Nanobody variants against a Streptomyces anti-anti-sigma regulatory factor

A glutamate on a strand of the target, an anti-anti-sigma regulatory factor from Streptomyces, placed a negative charge among the valines, alanines and histidines of the site examined here. The binder was a 122-residue nanobody (VHH) that met this surface with its three CDR loops and part of its framework. All structures and outcomes were computed predictions of the interface, and none was checked by experiment.

Target sequence, possibly one domain of the protein: MTAEPQSAQPGMVITAVDARHAEVTLTGHLSTRVLCDLEEWFDDLRLQRADHWVVDMRGVTRIELACAYALLRAVTAHSGTASICGGRRPVLRTLRRVGLDKAAVIVE

Starting nanobody: QVQLVESGGGLVQAGGSLRLSCAASGFTSNILLMAWFRRAPGKEREFVAAILWIDGNTFYTDSVKGRFTISRDHAKNTVSLQMNSLRPEDTAVYYCAAVIDDRALRTATMYWGQGTRVTVSA

This is the structural model for those sequences.
Amino acid sequence: MTAEPQSAQPGMVITAVDARHAEVTLTGHLSTRVLCDLEEWFDDLRLQRADHWVVDMRGVTRIELACAYALLRAVTAHSGTASICGGRRPVLRTLRRVGLDKAAVIVE
Amino acid sequence: QVQLVESGGGLVQAGGSLRLSCAASGFTSNILLMAWFRRAPGKEREFVAAILWIDGNTFYTDSVKGRFTISRDHAKNTVSLQMNSLRPEDTAVYYCAAVIDDRALRTATMYWGQGTRVTVSA
């Protein structure tokens, strides 16, 4: 049994916005427990209005397949584009498994 | 057509410094972020540093934290990498990259420069 690190709490913070772009940070273990929350995070009006999302995933410790699909759905439902930065290799592998690399630019 | 032009590479002794620059041109849309990657002899290309274009938030691979600093100049569409306390293991070809949106196609594309060689001698 492993204690979850304090900085691993699942969440999203919008860290910067200009007229056309938003920069967001995701954190924690993105498990099925937070699937609905993850979908709601991307309903924020600042994200909905933006032409492009830059998603910082340095703080994502793990992402389960269902959450990777939810992220893909959020990106593909968005009328603009997205980029993924800072992802750990296993996390990026899961994102590529669901096809997110075809819908977003992955900086790795 | 988008072009990324790197400069500033060269030969330097261990402990020394170099400053790389990369200018982006040939686009009508917005830069979303710029980054540096490197490829050491016999190795895969690896991420070094990135800077987000809105607020300048920066990302670094662990081996360069505290030694390398990425910065950008909005007006010139230029990214720089200040490399201090250089080590022989920093020897590589350094590549500039930029993610630029294409509003007409509703997509963003990652573009690459040709690379600039950095050699750090013992």

Residues were numbered sequentially along each chain, without an antibody numbering scheme. Each mutant carried a replacement in the template, meaning the best design up to that point, and was compared with that template.

1. F59W, in CDR2, left the modelled interface about as good as before. The binder's F59 had rested against target residues D56, R58, C85 and G86. Tryptophan kept all of these except D56, while the binder's I54 lost touch with the target's D18. The patch seemed to accept a larger aromatic ring without rewarding it, and F59 was kept.

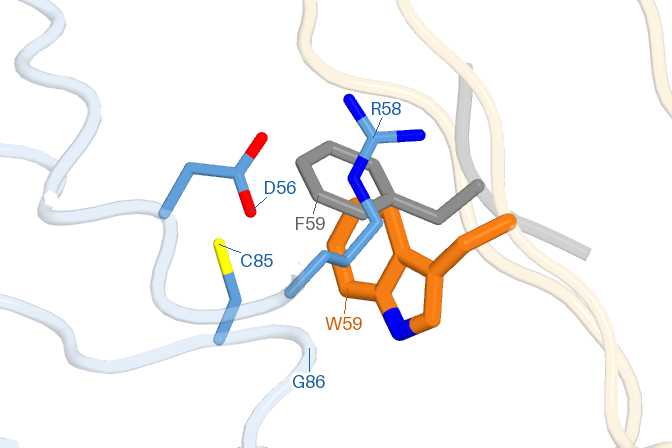
Close-up of F59W, with the old side chain in gray, the new one in orange and target residues D56, R58, C85 and G86 in blue. Throughout, dashed lines are the polar contacts of just the one model drawn; only those that persist from model to model count as bonds in the text.

2. M110A, in CDR3, was expected to hurt badly. The methionine had lain against the target's V105 and V107, and the mutant could not be placed on the target with confidence. A long, flexible nonpolar side chain suits a pair of valines, and alanine was probably too short to cover them. The template retained M110.

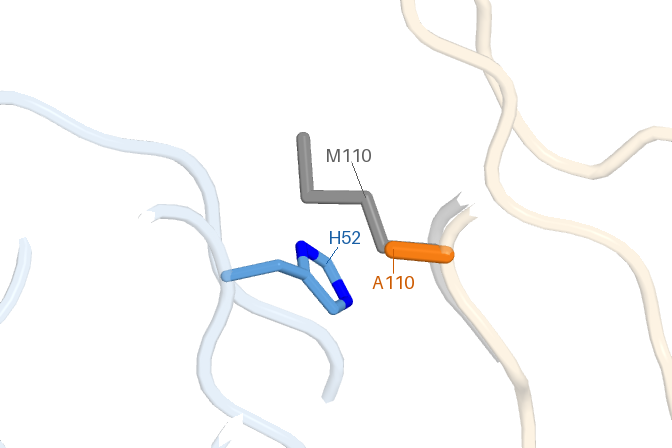
Close-up of M110A with target residue H52, the old binder laid onto the new pose.

3. With I54V, in CDR2, the modelled interface deteriorated. The isoleucine had packed against the target's A16, D18, H21 and E23, and had a backbone hydrogen bond to E23. No reliable pose emerged for the valine mutant, so its contacts were unknown. Valine is also branched and nonpolar but has one carbon fewer, which suggested that the full reach of isoleucine mattered. I54 stayed.

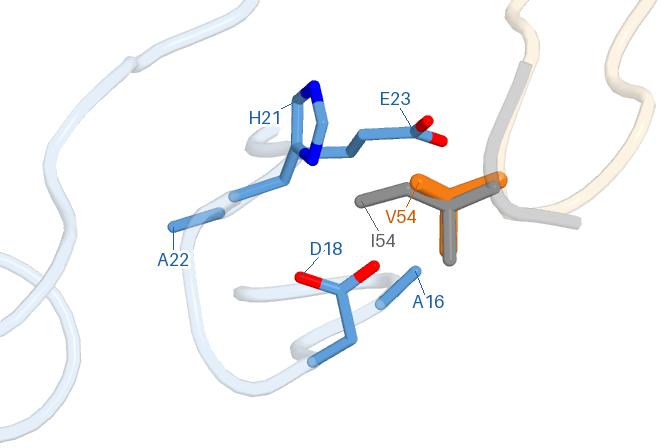
Close-up of I54V among target residues A16, D18, H21, A22 and E23.

4. V99Y, in CDR3, was far inferior by the score. The binder's valine had made a nonpolar contact with the target's V105, whereas the tyrosine mutant had no dependable placement. A large, rigid ring may not have fitted where a compact side chain had, although the uncertain structure could not confirm this. The replacement was dropped.

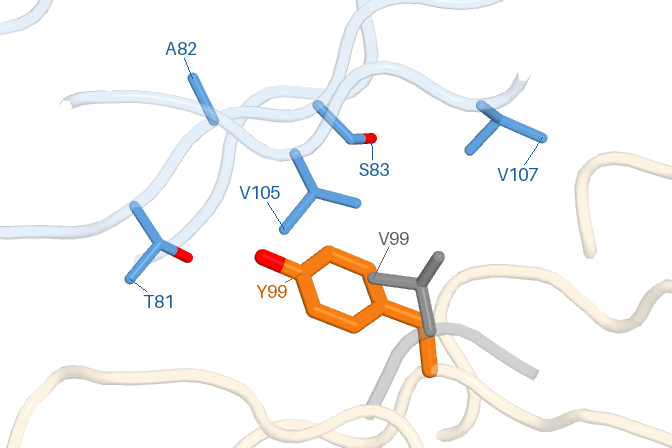
Close-up of V99Y with target residues T81, A82, S83, V105 and V107.

5. D55N, in CDR2, improved the modelled interface. The aspartate had touched the target's A16 while holding its negative charge close to that of E23. Asparagine packed against the target's E23 and formed both backbone and side-chain hydrogen bonds with it, though the binder's I54 lost its contact with D18. The likely benefit was the exchange of a repulsive carboxylate for a neutral hydrogen-bond donor of similar size. This mutant became the template.

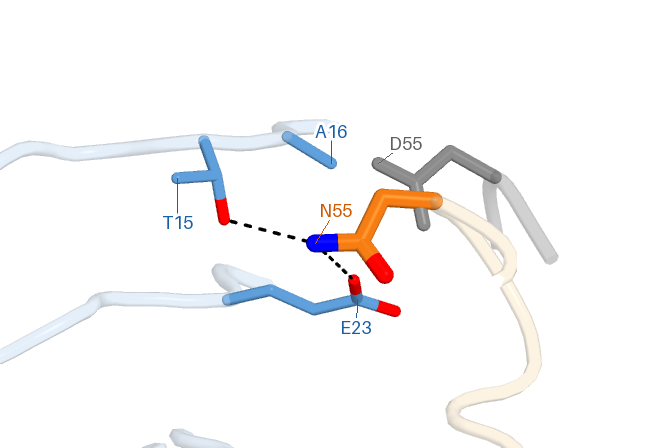
Close-up of D55N beside target residues T15, A16 and E23.

6. N30G, in CDR1, was expected to help. The asparagine had leaned on the target's H21, while glycine only grazed R20 and H21. Elsewhere, the binder's I54 regained its packing against the target's D18. Removing the side chain may have relieved crowding, or let the loop bend so that its neighbours sat better. G30 was carried forward along with N55.

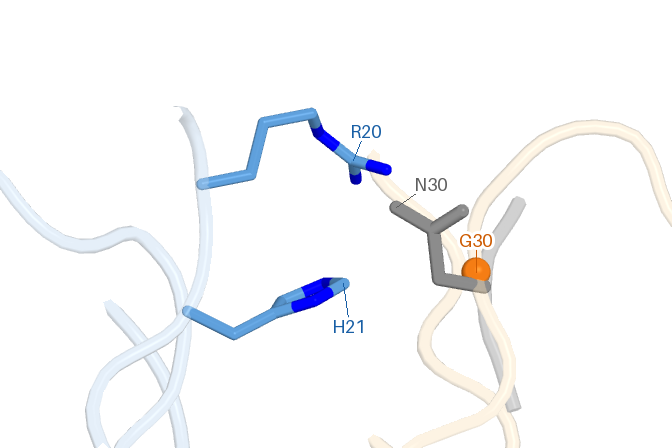
Close-up of N30G with target residues R20 and H21.

7. L32I, in CDR1, made no appreciable difference by the score. Either side chain lay against the target's H21 and H52. The binder's framework residue F37 picked up a contact with the target's E108, and N55 moved its packing from the target's E23 to A16. Rearranging the same nonpolar bulk apparently mattered little to the histidines, and the template kept L32.

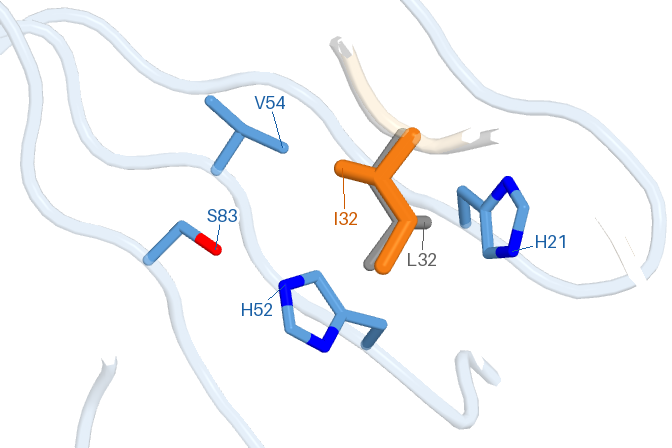
Close-up of L32I with target residues H21, H52, V54 and S83.

8. S29D, in CDR1, was expected neither to help nor to hurt. Serine had scarcely reached the target's R20, whereas aspartate formed a salt bridge with it, and the binder's F37 again met the target's E108. These added contacts brought no clear advantage, perhaps because pairing with a loop arginine only repaid the cost of drawing the charges away from water. S29 remained in place.

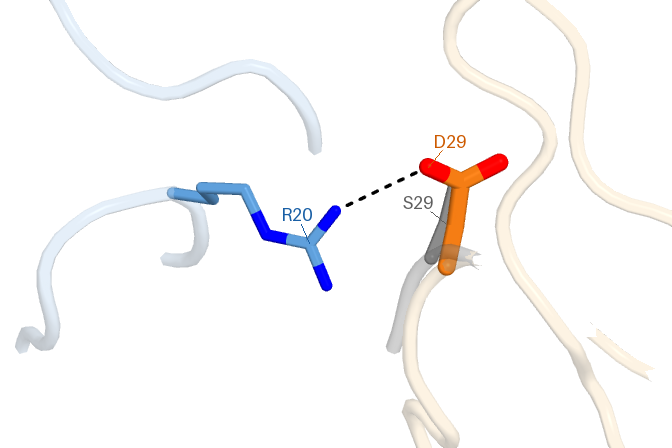
Close-up of S29D with target residue R20.

9. N55S, in CDR2, was far superior by the score. In the template, asparagine had hydrogen bonded to the target's T15 and E23 and pressed against E23. Serine kept the side-chain and backbone hydrogen bonds to E23 but gave up the rest, and the neighbouring I54 gained a contact with the target's V17. A small hydroxyl group plausibly satisfied the glutamate while leaving room for the loop to settle against the strand. The new template carried N30G+D55S relative to the start.

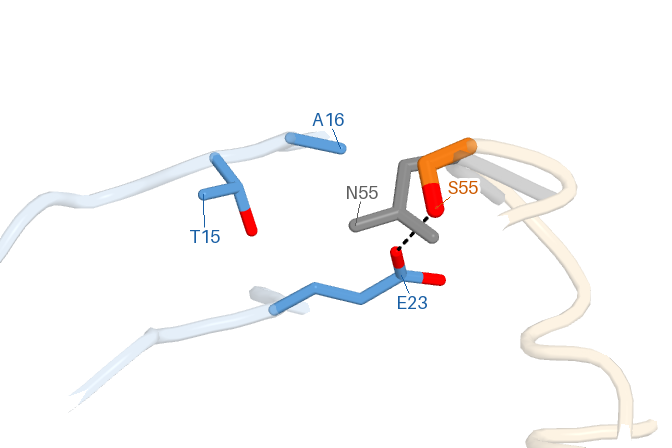
Close-up of N55S beside target residues T15, A16 and E23.

10. The modelled interface deteriorated sharply with D101T, in CDR3. The aspartate, which had paired with the target's R20 in the starting design, by now packed against the target's H21 and hydrogen bonded to it, despite lying near the like charge of D51. Threonine touched only the target's H52. In CDR2, W53 also lost a backbone hydrogen bond to the target's E23, and I54 slipped off V17. The bond to H21 appeared to be worth more than any relief from repulsion, and D101 was kept.

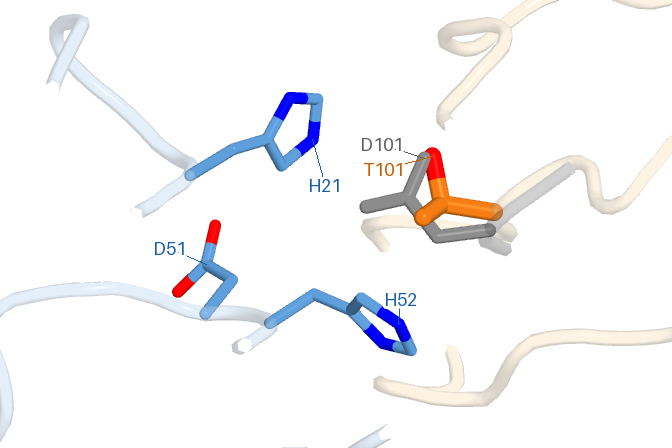
Close-up of D101T with target residues H21, D51 and H52.

11. S55T, in CDR2, was inferior by the score. Threonine preserved serine's hydrogen bonds to the target's E23 and added packing against T15 and E23. Farther off, the binder's M110 gained contact with the target's V105, and D101 no longer sat close to D51. However, the binder's W53 lost its backbone bond to E23, and I54 no longer reached V17. The extra methyl group probably displaced these neighbours, in keeping with serine's advantage over the larger asparagine. S55 stayed.

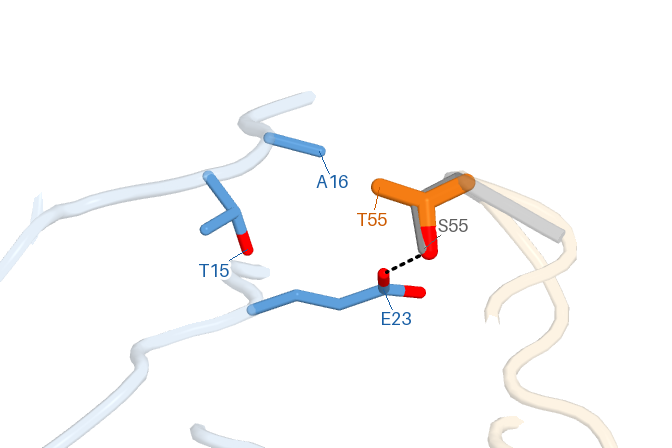
Close-up of S55T beside target residues T15, A16 and E23.

12. F59E, in CDR2, was expected to hurt. Glutamate still touched the target's R58 and G86, but it lost the ring's contacts with D56 and C85 and formed no salt bridge with R58. The binder's L52 and M110 gained contacts with the target's C85 and V105 respectively, while D101 stopped packing against H21. Taken with the tolerance for tryptophan, this suggested that the patch preferred a broad aromatic face to an acid, especially with the target's D56 nearby. The template kept F59.

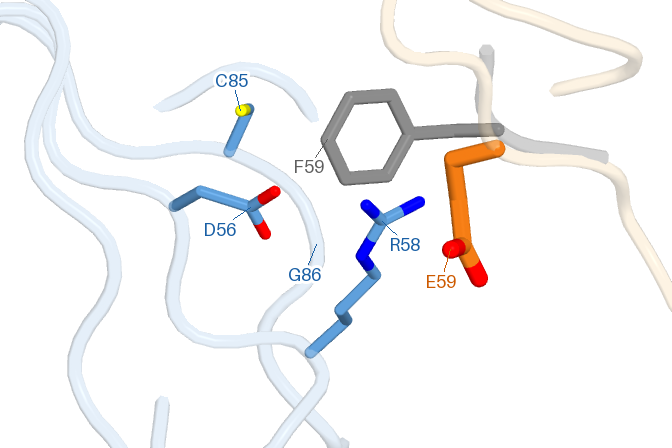
Close-up of F59E with target residues D56, R58, C85 and G86.

13. I54D, in CDR2, caused a large deterioration in the modelled interface. Isoleucine had spanned the target's A16, V17, D18, H21 and E23. Aspartate held on only to H21, through packing and a hydrogen bond, and brought its charge close to that of D18. The backbone bonds from binder positions 53 and 54 to E23 disappeared, as did the hold of the binder's D101 on H21. Lost nonpolar coverage, repulsion and competition for the histidine could all have contributed. I54 was retained.

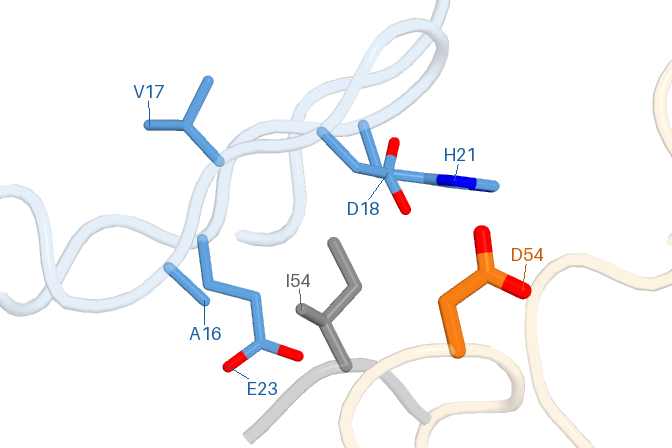
Close-up of I54D among target residues A16, V17, D18, H21 and E23.

14. L105G, in CDR3, came out about level with the template by the score. Neither leucine nor glycine made a consistent contact with the target. The binder's M110 gained packing against the target's V105, while W53 lost its backbone bond to E23, and D101 and R103 lost packing against H21 and R20 respectively. The leucine side chain seemed to contribute little to the interface, but removing it brought no gain, so the template was unchanged.

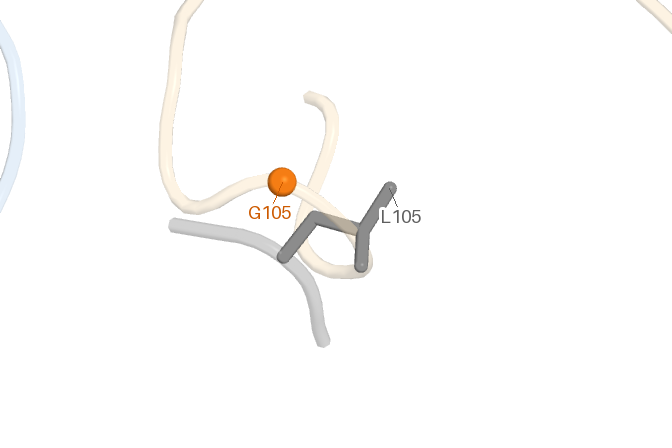
Close-up of L105G, with no target residue near enough to be drawn.

15. With W53E, in CDR2, the modelled interface held roughly steady. Tryptophan had engaged the target's E23 through a backbone hydrogen bond, and glutamate merely brushed that residue. The binder's R106 gained a contact with the target's S79, and D101 lost its packing against H21. The large ring had made no steady packing contact of its own, which may explain why so different a residue was tolerated. W53 remained.

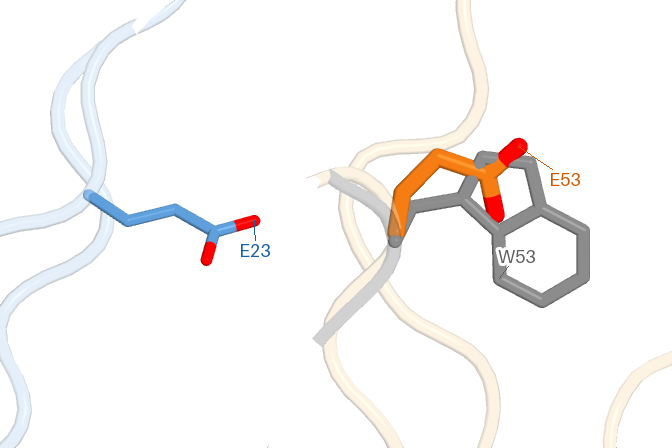
Close-up of W53E with target residue E23.

16. G30R, in CDR1, proved inferior by the score. Glycine had hardly touched the target's H21, while arginine packed against it and formed a salt bridge with D18. The binder's W53 lost its backbone bond to the target's E23, although that loss had been tolerated in other mutants. Both asparagine and arginine leaned on H21 and both fared worse than glycine, so bulk at this position probably cost more than its contacts returned. G30 was kept.

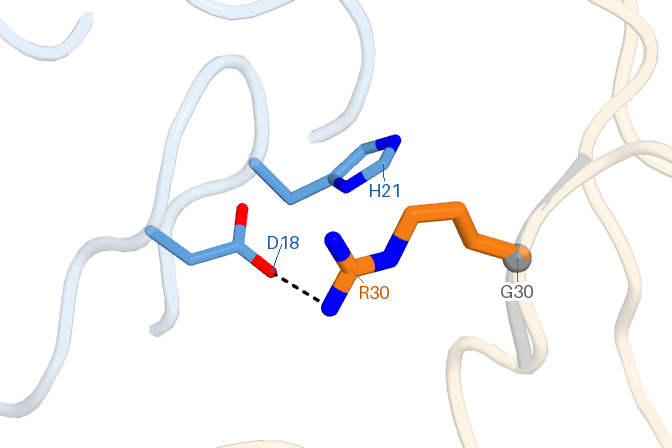
Close-up of G30R with target residues D18 and H21.

17. L32A, in CDR1, improved the modelled interface. Leucine had rested against the target's H21 and H52, and alanine touched only H52. Around it, the binder's I31 gained a backbone hydrogen bond to H21, D101 came to pack against H52, and A108 reached the target's T81. Since isoleucine had changed little, size seemed to matter more than branching, with the shorter side chain perhaps letting CDR1 and CDR3 draw closer to the target. This mutant became the template.

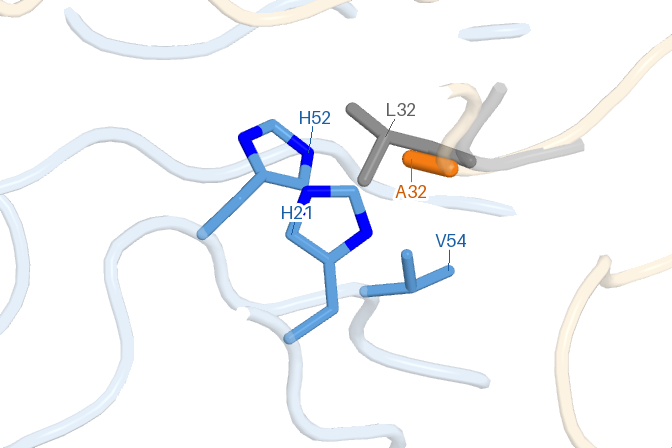
Close-up of L32A with target residues H21, H52 and V54.

The best design overall carried N30G+L32A+D55S and was far superior to the starting nanobody by the score. Its interface was predicted with confidence.

Final nanobody: QVQLVESGGGLVQAGGSLRLSCAASGFTSGIALMAWFRRAPGKEREFVAAILWISGNTFYTDSVKGRFTISRDHAKNTVSLQMNSLRPEDTAVYYCAAVIDDRALRTATMYWGQGTRVTVSA

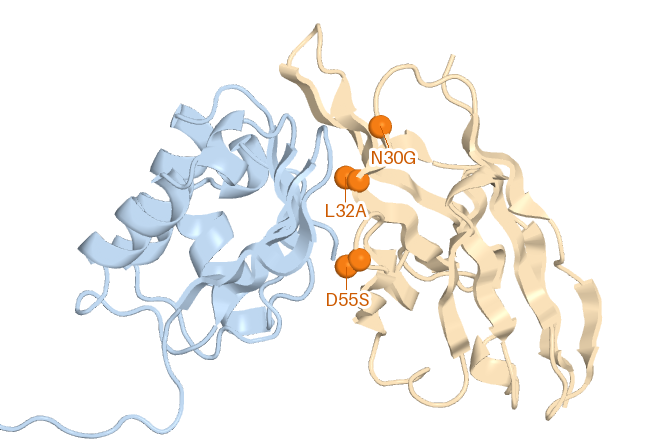
The whole final complex, with the target in pale blue, the binder in pale orange and the side chains that differ from the start as orange spheres.

The predictions favored a binder whose CDR2 fitted closely around the target's E23, with backbone hydrogen bonds from positions 53 to 55 and a small, neutral donor at 55, where serine did best. Isoleucine was preferred at binder position 54 to cover the target's A16, V17, D18 and H21, and an aromatic ring at 59 suited the patch around R58 and C85. In CDR3, the favored residues were a compact valine at 99, an aspartate at 101 bonded to the target's H21, and a long nonpolar methionine at 110 across the target's V105 and V107. In CDR1, glycine at 30 and alanine at 32 did best beside the target's histidines, while binder positions 29, 53 and 105 were indifferent to the replacements tried.

The predictions disfavored acids at binder positions 54, 55 and 59, extra bulk at 30, 32, 55 and 99, shorter side chains at 54 and 110, and threonine in place of D101. New salt bridges to the target's D18 or R20 brought no advantage. Overall, they favored keeping the nonpolar anchors intact and using small side chains at 30, 32 and 55, next to the target's H21, H52 and E23.